Student: The target is a bacterial DUF4387 domain-containing protein: MKTYKLVDMASVIRSKNSGPYELTFDIIFKTFDDYNFFKEHKPIDAATVARLYGIPEENVLHVIYFDPAKAVKATIKRPIPSGALGETDVYGAQQHAPLMSFTFDA

The starting design is a 74-residue minibinder: NNSIRRIIMQLKELKRDLKRRIKNMQIFKKQTGSKKDLRDIDDIIDDFREIKEDVEERIREYKRELGLYDDDDN

Co-folded model of the target and the binder:
Amino acid sequence: MKTYKLVDMASVIRSKNSGPYELTFDIIFKTFDDYNFFKEHKPIDAATVARLYGIPEENVLHVIYFDPAKAVKATIKRPIPSGALGETDVYGAQQHAPLMSFTFDA
Amino acid sequence: NNSIRRIIMQLKELKRDLKRRIKNMQIFKKQTGSKKDLRDIDDIIDDFREIKEDVEERIREYKRELGLYDDDDN
Repeated sequence: MKTYKLVDMASVIRSKNSGPYELTFDIIFKTFDDYNFFKEHKPIDAATVARLYGIPEENVLHVIYFDPAKAVKATIKRPIPSGALGETDVYGAQQHAPLMSFTFDA
Repeated sequence: NNSIRRIIMQLKELKRDLKRRIKNMQIFKKQTGSKKDLRDIDDIIDDFREIKEDVEERIREYKRELGLYDDDDN
């Protein structure tokens, strides 16, 4: 059993708003081997995304492992629009920050 | 400044990789017949293009920083 860090396997981890109520994350893997190993273990799925972002699993709209792109894309539903009263996204770094420190055992 | 030059070269490598991934996705798009798959493919191509644009802008920012020290990298 070894611990793997997502940041060591990915060339890009980024987030963006996909309209006022959706947030999209893209993870772009360095190599085909890194992507295939990650996909085999599927450490990022709807349940994991929900836990990482403190949302109900039903608000994880989809998690896509996309082989030709060597990428994983996740989309979540935000209960509060970007910029609205009660938003907790301080300094803009919180949106993909949980992914930057993500690890899994395999 | 060697640190800035290294960052620029790393960003240029990432830009080339993103261009290759976009090309591969466009080739894959031509081989699929599913309307749902086509939409998903277009979405991820758009994501990659946006990331590439951000990388290009970051390169320009670092080149300006280097130019203030060394007055350019033609």

How does it sit on the target?

Tutor: All structures and outcomes here are computed predictions, untested by experiment. Two binder helices lie against the target's strands and a short helical stretch. On the first, L14 touches target V12, R21 rests on target I28, and M25 and F28 gather around target P68. On the second, I41 and I44 meet target F66, F48 covers target I28, and I51 meets target V12. Binder D47 and E50 form salt bridges with target R14 and K16.

Student: With that as our template, should R21D be considered a gain-of-binding mutation?

Tutor: No, it is predicted to lose binding. Besides touching target I28, the arginine hydrogen-bonds to the backbone of target F29 and A69. Aspartate is shorter and cannot donate those bonds, a likely cause, though this design has no reliable pose.

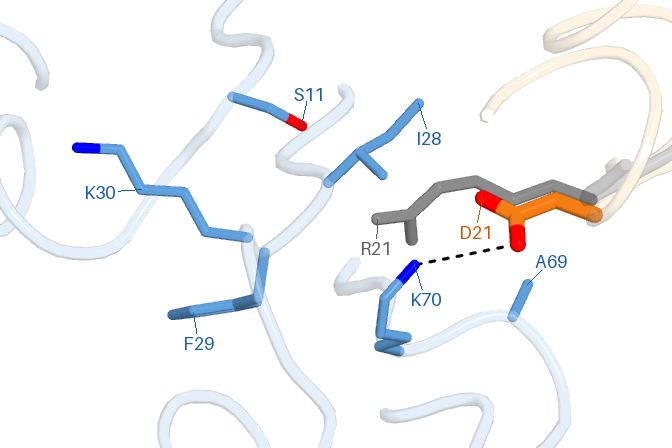
R21D, with the old side chain gray, the new one orange, and target residues including I28, F29 and A69 blue. These views use one predicted model apiece and draw its polar contacts as dashes; some don't hold up in repeat predictions, and the text doesn't count them.

Student: Would D47E with I51Y help or hurt the interaction?

Tutor: Hurt, and badly, by prediction. Binder D47 pairs with target R14, K16 and K73, while I51 lies against target V12 and R14. Larger side chains may crowd this area, but their placement is uncertain.

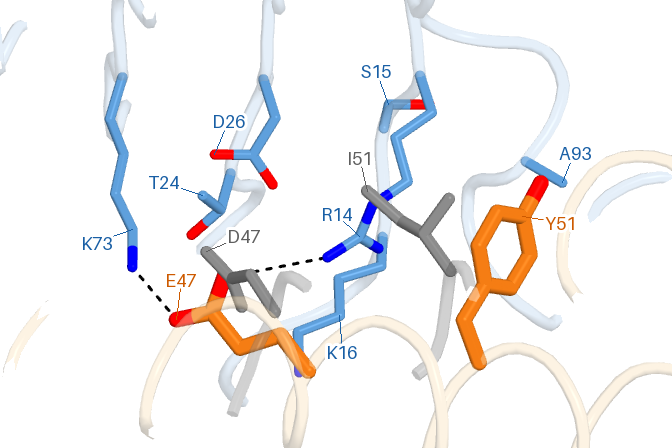
D47E and I51Y beside target R14, K16, D26 and K73.

Student: Does the design with I41V and D43R bind less or more avidly than the template?

Tutor: Less avidly, the prediction says, and no dependable pose emerges. Valine trims a side chain touching target F66, and arginine puts a positive charge where D43 grazes target K73. Either could be responsible.

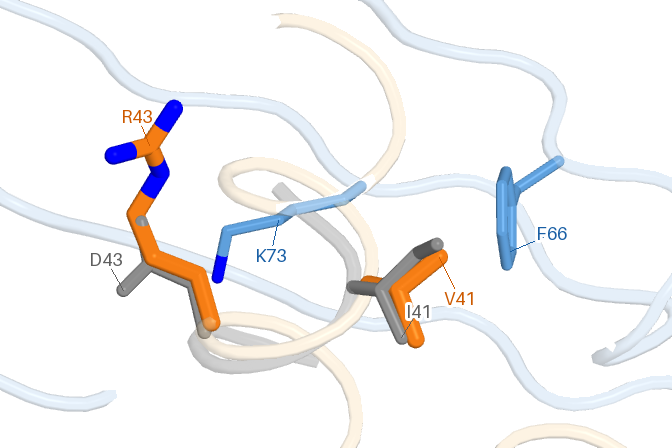
I41V and D43R beside target F66 and K73.

Student: In which direction does D47N push binding?

Tutor: Sharply downward, as modelled. Asparagine keeps roughly the shape of aspartate but lacks the charge that attracts target R14, K16 and K73. That may contribute, although the new contacts cannot be established.

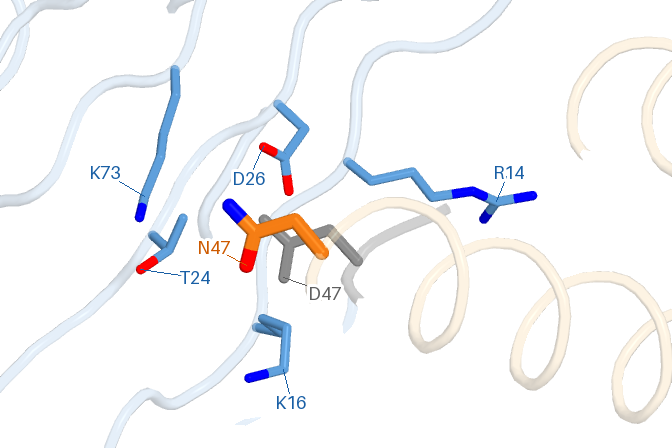
D47N among target R14, K16, D26 and K73.

Student: Does F48G retain, exceed or fall short of the template's binding?

Tutor: It is predicted to fall far short. The phenylalanine covers target I28, A69 and A71. There is no trustworthy pose with glycine, which presumably leaves that nonpolar patch bare and may loosen the binder's helix.

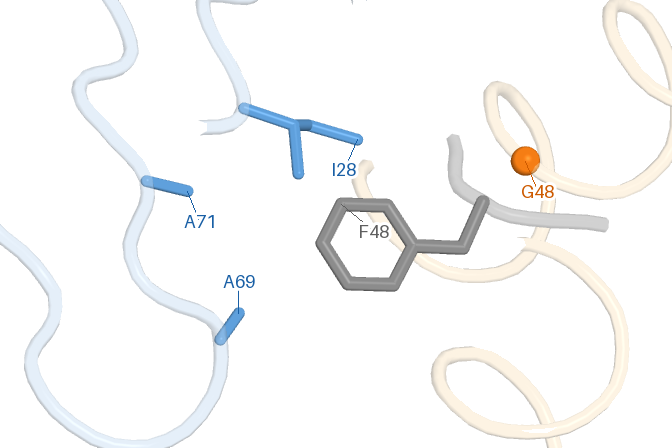
F48G opposite target I28, A69 and A71.

Student: Does M25F count as a gain of binding?

Tutor: No, it is a predicted loss. Flexible methionine fits against target F66, P68 and A69. A rigid ring may be too bulky there, though where it would settle is unclear.

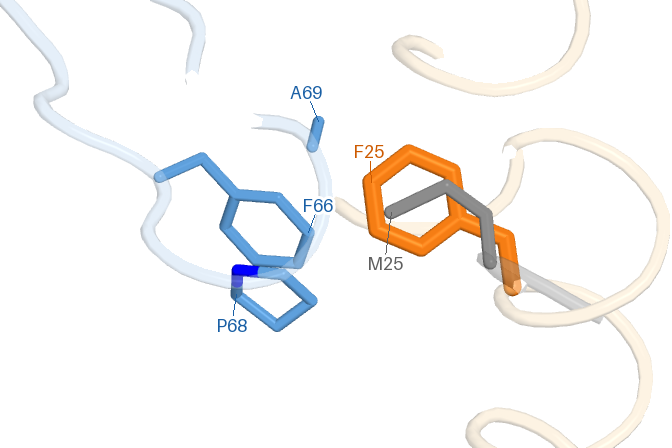
M25F beside target F66, P68 and A69.

Student: Would F48Y help or hurt?

Tutor: It is expected to hurt. Tyrosine keeps the ring but adds a hydroxyl, which target I28, A69 and A71 may accommodate poorly. Burying a polar group without a partner is costly, but with no firm pose that remains an inference.

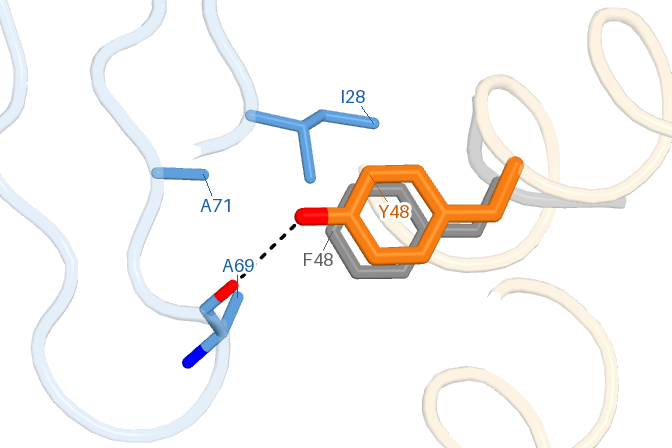
F48Y opposite target I28, A69 and A71.

Student: With I41W and I51N, does the design bind less or more avidly?

Tutor: Far less avidly, as computed, and it cannot be placed reliably. Tryptophan adds bulk where I41 meets target F66, and polar asparagine replaces the isoleucine lying on target V12 and R14. Their effects cannot be separated.

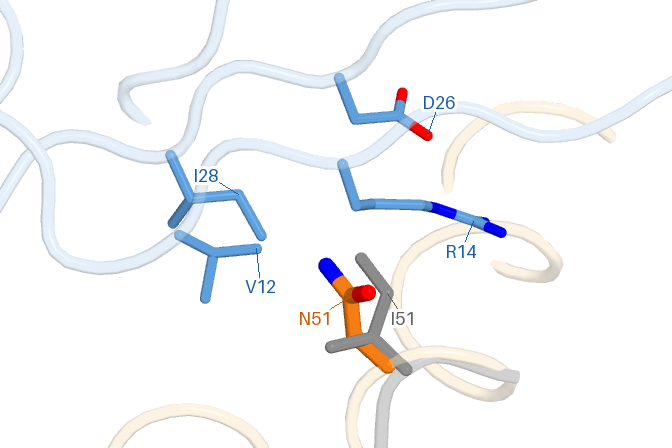
I51N, overlaid on the template's pose, near target V12, R14, D26 and I28.

Student: Which way do M25L and D47S together push binding?

Tutor: Nowhere; predicted binding stays about level, so the template stands. Leucine keeps target P68 and A69 but loses F66. Serine gives up the salt bridges, yet retains the backbone hydrogen bond to target R14 and hydrogen-bonds to target K73. Charge at binder position 47 thus seems dispensable in this pairing, although one mutation could be offsetting the other.

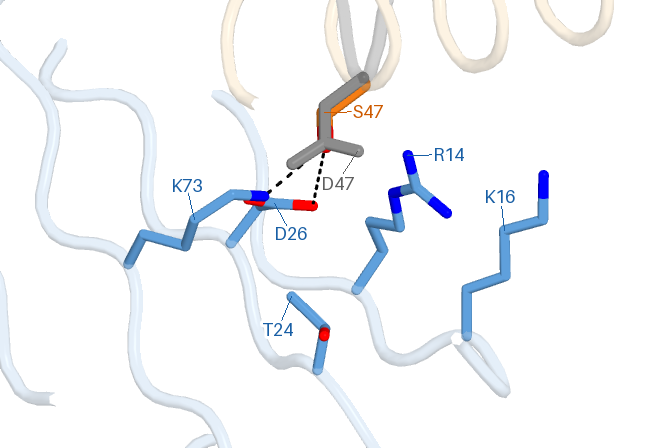
D47S among target R14, K16, D26 and K73.

Student: Does R21E with I51M match, exceed or fall short of the template?

Tutor: It falls far short in predicted binding, with no settled pose. Glutamate cannot donate arginine's hydrogen bonds to the backbone of target F29 and A69, echoing R21D. Methionine may also fit target V12 and R14 less well than isoleucine does.

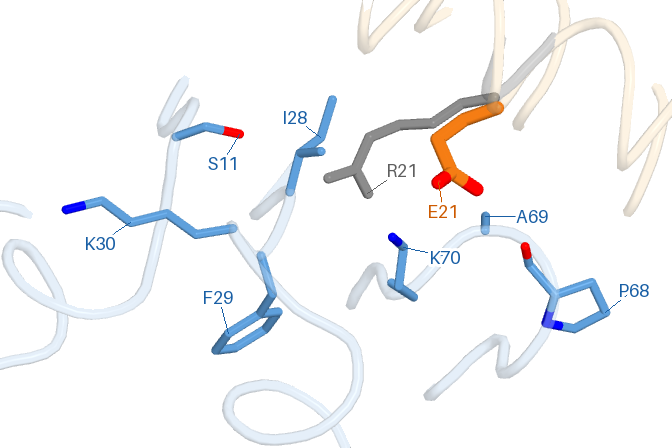
R21E, overlaid on the template's pose, near target I28, F29, A69 and K70.

Student: Is R21T with D47L a gain-of-binding design?

Tutor: No, the predicted loss is large, and the new contacts are unknown. Threonine is probably too short to reach the target backbone as R21 does, while leucine offers nothing polar to the charged target residues around binder D47.

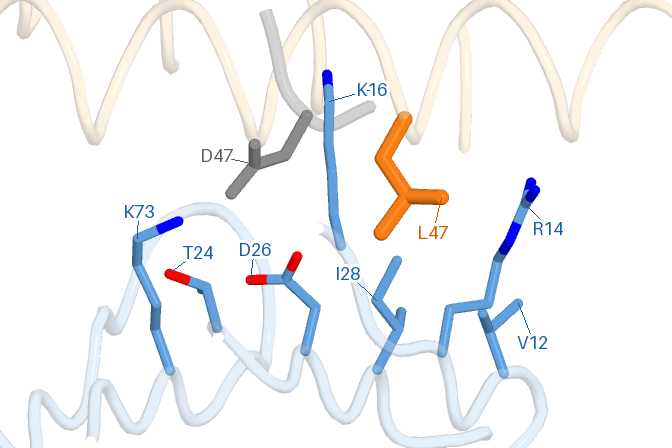
D47L among target R14, K16, D26 and K73.

Student: Would D47E alone help or hurt?

Tutor: Hurt, according to the prediction. The charge facing target R14, K16 and K73 survives, so the extra length is the likely problem, though no reliable structure shows it. The heavier loss when I51Y accompanies it suggests that tyrosine does its own damage.

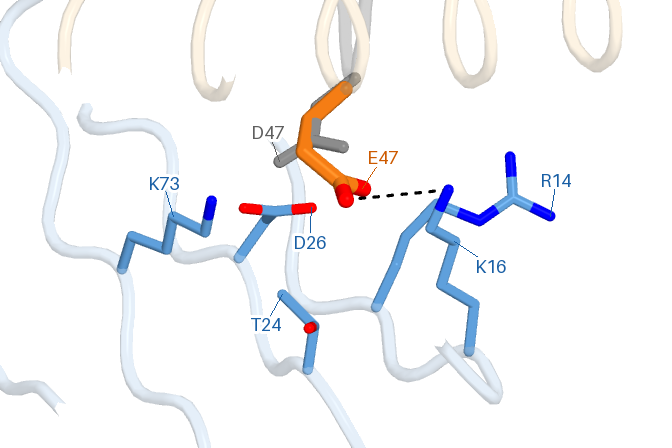
D47E among target R14, K16, D26 and K73.

Student: Do D47W and F48M make the design bind less or more avidly?

Tutor: Much less avidly, as modelled. Tryptophan puts a large ring in aspartate's charged site, and methionine removes the ring covering target I28, A69 and A71. Both could plausibly hurt, but the bound arrangement is unresolved.

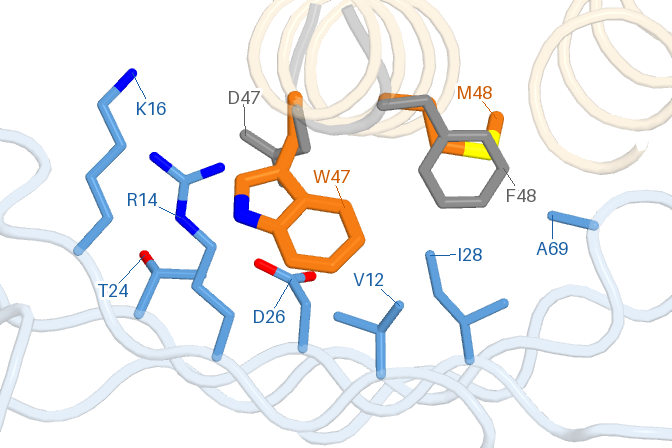
D47W and F48M near target R14, K16, I28 and A69.

Student: In which direction does I44F move binding?

Tutor: Upward, by prediction. Isoleucine touches only target F66, whereas phenylalanine keeps that contact and reaches target A69, A71, V72 and K73. The broader ring appears to cover surface that isoleucine leaves open. This design becomes the template.

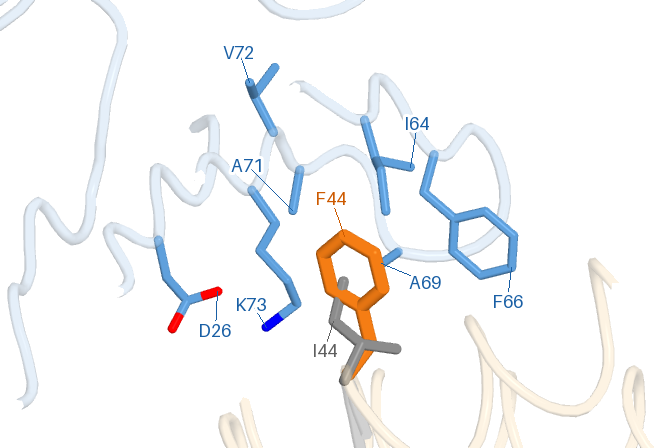
I44F beside target F66, A69, A71, V72 and K73.

Student: Does adding M25L retain, exceed or fall short of this template's binding?

Tutor: It is predicted to exceed it. In this template M25 touches only target A69, while leucine meets both P68 and A69. Its compact, branched shape may suit that surface better. The template now carries I44F and M25L.

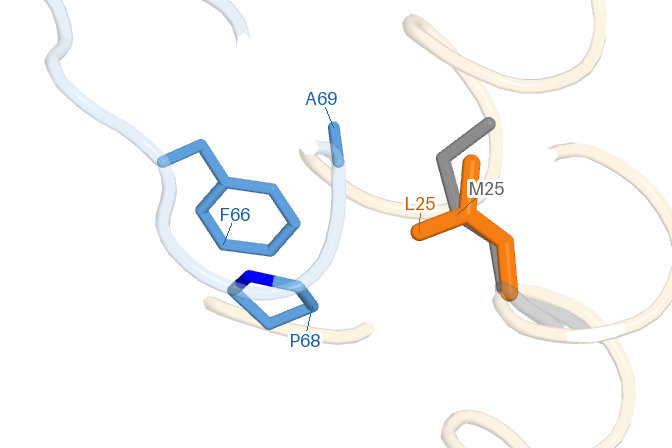
M25L beside target F66, P68 and A69.

Student: Should D40V with I41V be considered a gain?

Tutor: Yes, predicted binding rises, and both are kept. Binder D40 lies against target F66, and valine there also reaches target I64. V41 still touches F66, which binder F28 now meets too. Replacing a charge beside nonpolar residues plausibly helps, but neither mutation is tested alone.

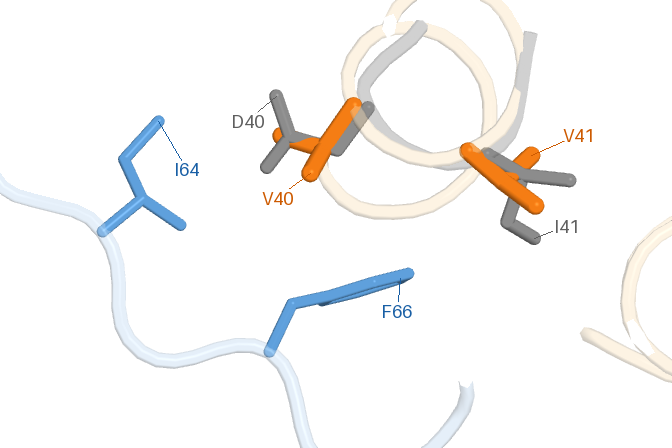
D40V and I41V beside target I64 and F66.

Student: Which design is best overall?

Tutor: The one carrying M25L, D40V, I41V and I44F. Its interface is modelled with confidence, and it is predicted to bind far better than the start: NNSIRRIIMQLKELKRDLKRRIKNLQIFKKQTGSKKDLRVVDDFIDDFREIKEDVEERIREYKRELGLYDDDDN

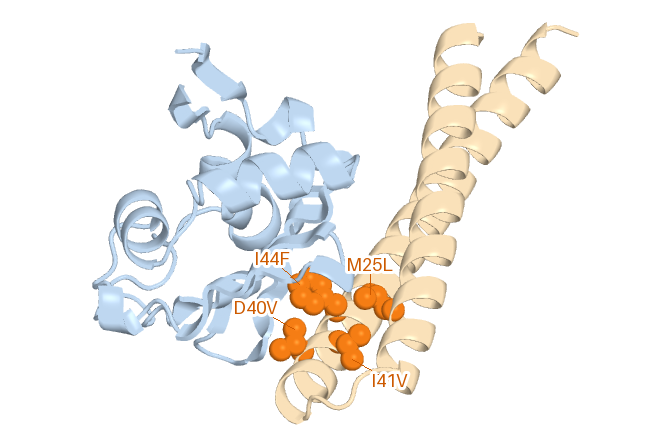
The final complex, with the target pale blue, the binder pale orange, and the side chains from M25L, D40V, I41V and I44F as orange spheres.

Student: So what does this target want from a binder?

Tutor: The predictions favor well-fitted nonpolar cover over target I64, F66, P68, A69, A71 and I28. On the binder, that means phenylalanines at 28, 44 and 48, leucine at 25, and valines together at 40 and 41, with L14 and I51 against target V12. They also favor binder R21 donating hydrogen bonds to the target backbone, and D47 and E50 facing target R14 and K16. Serine at 47 is tolerated, at least alongside M25L.

They argue against acidic residues at binder position 21, phenylalanine at 25, glycine or tyrosine at 48, asparagine or glutamate at 47, and probably tyrosine at 51. Bulky nonpolar residues at 47 also look unfavorable, though they appear only in paired mutations. Added bulk seems to pay where there is open surface to cover, as at 44.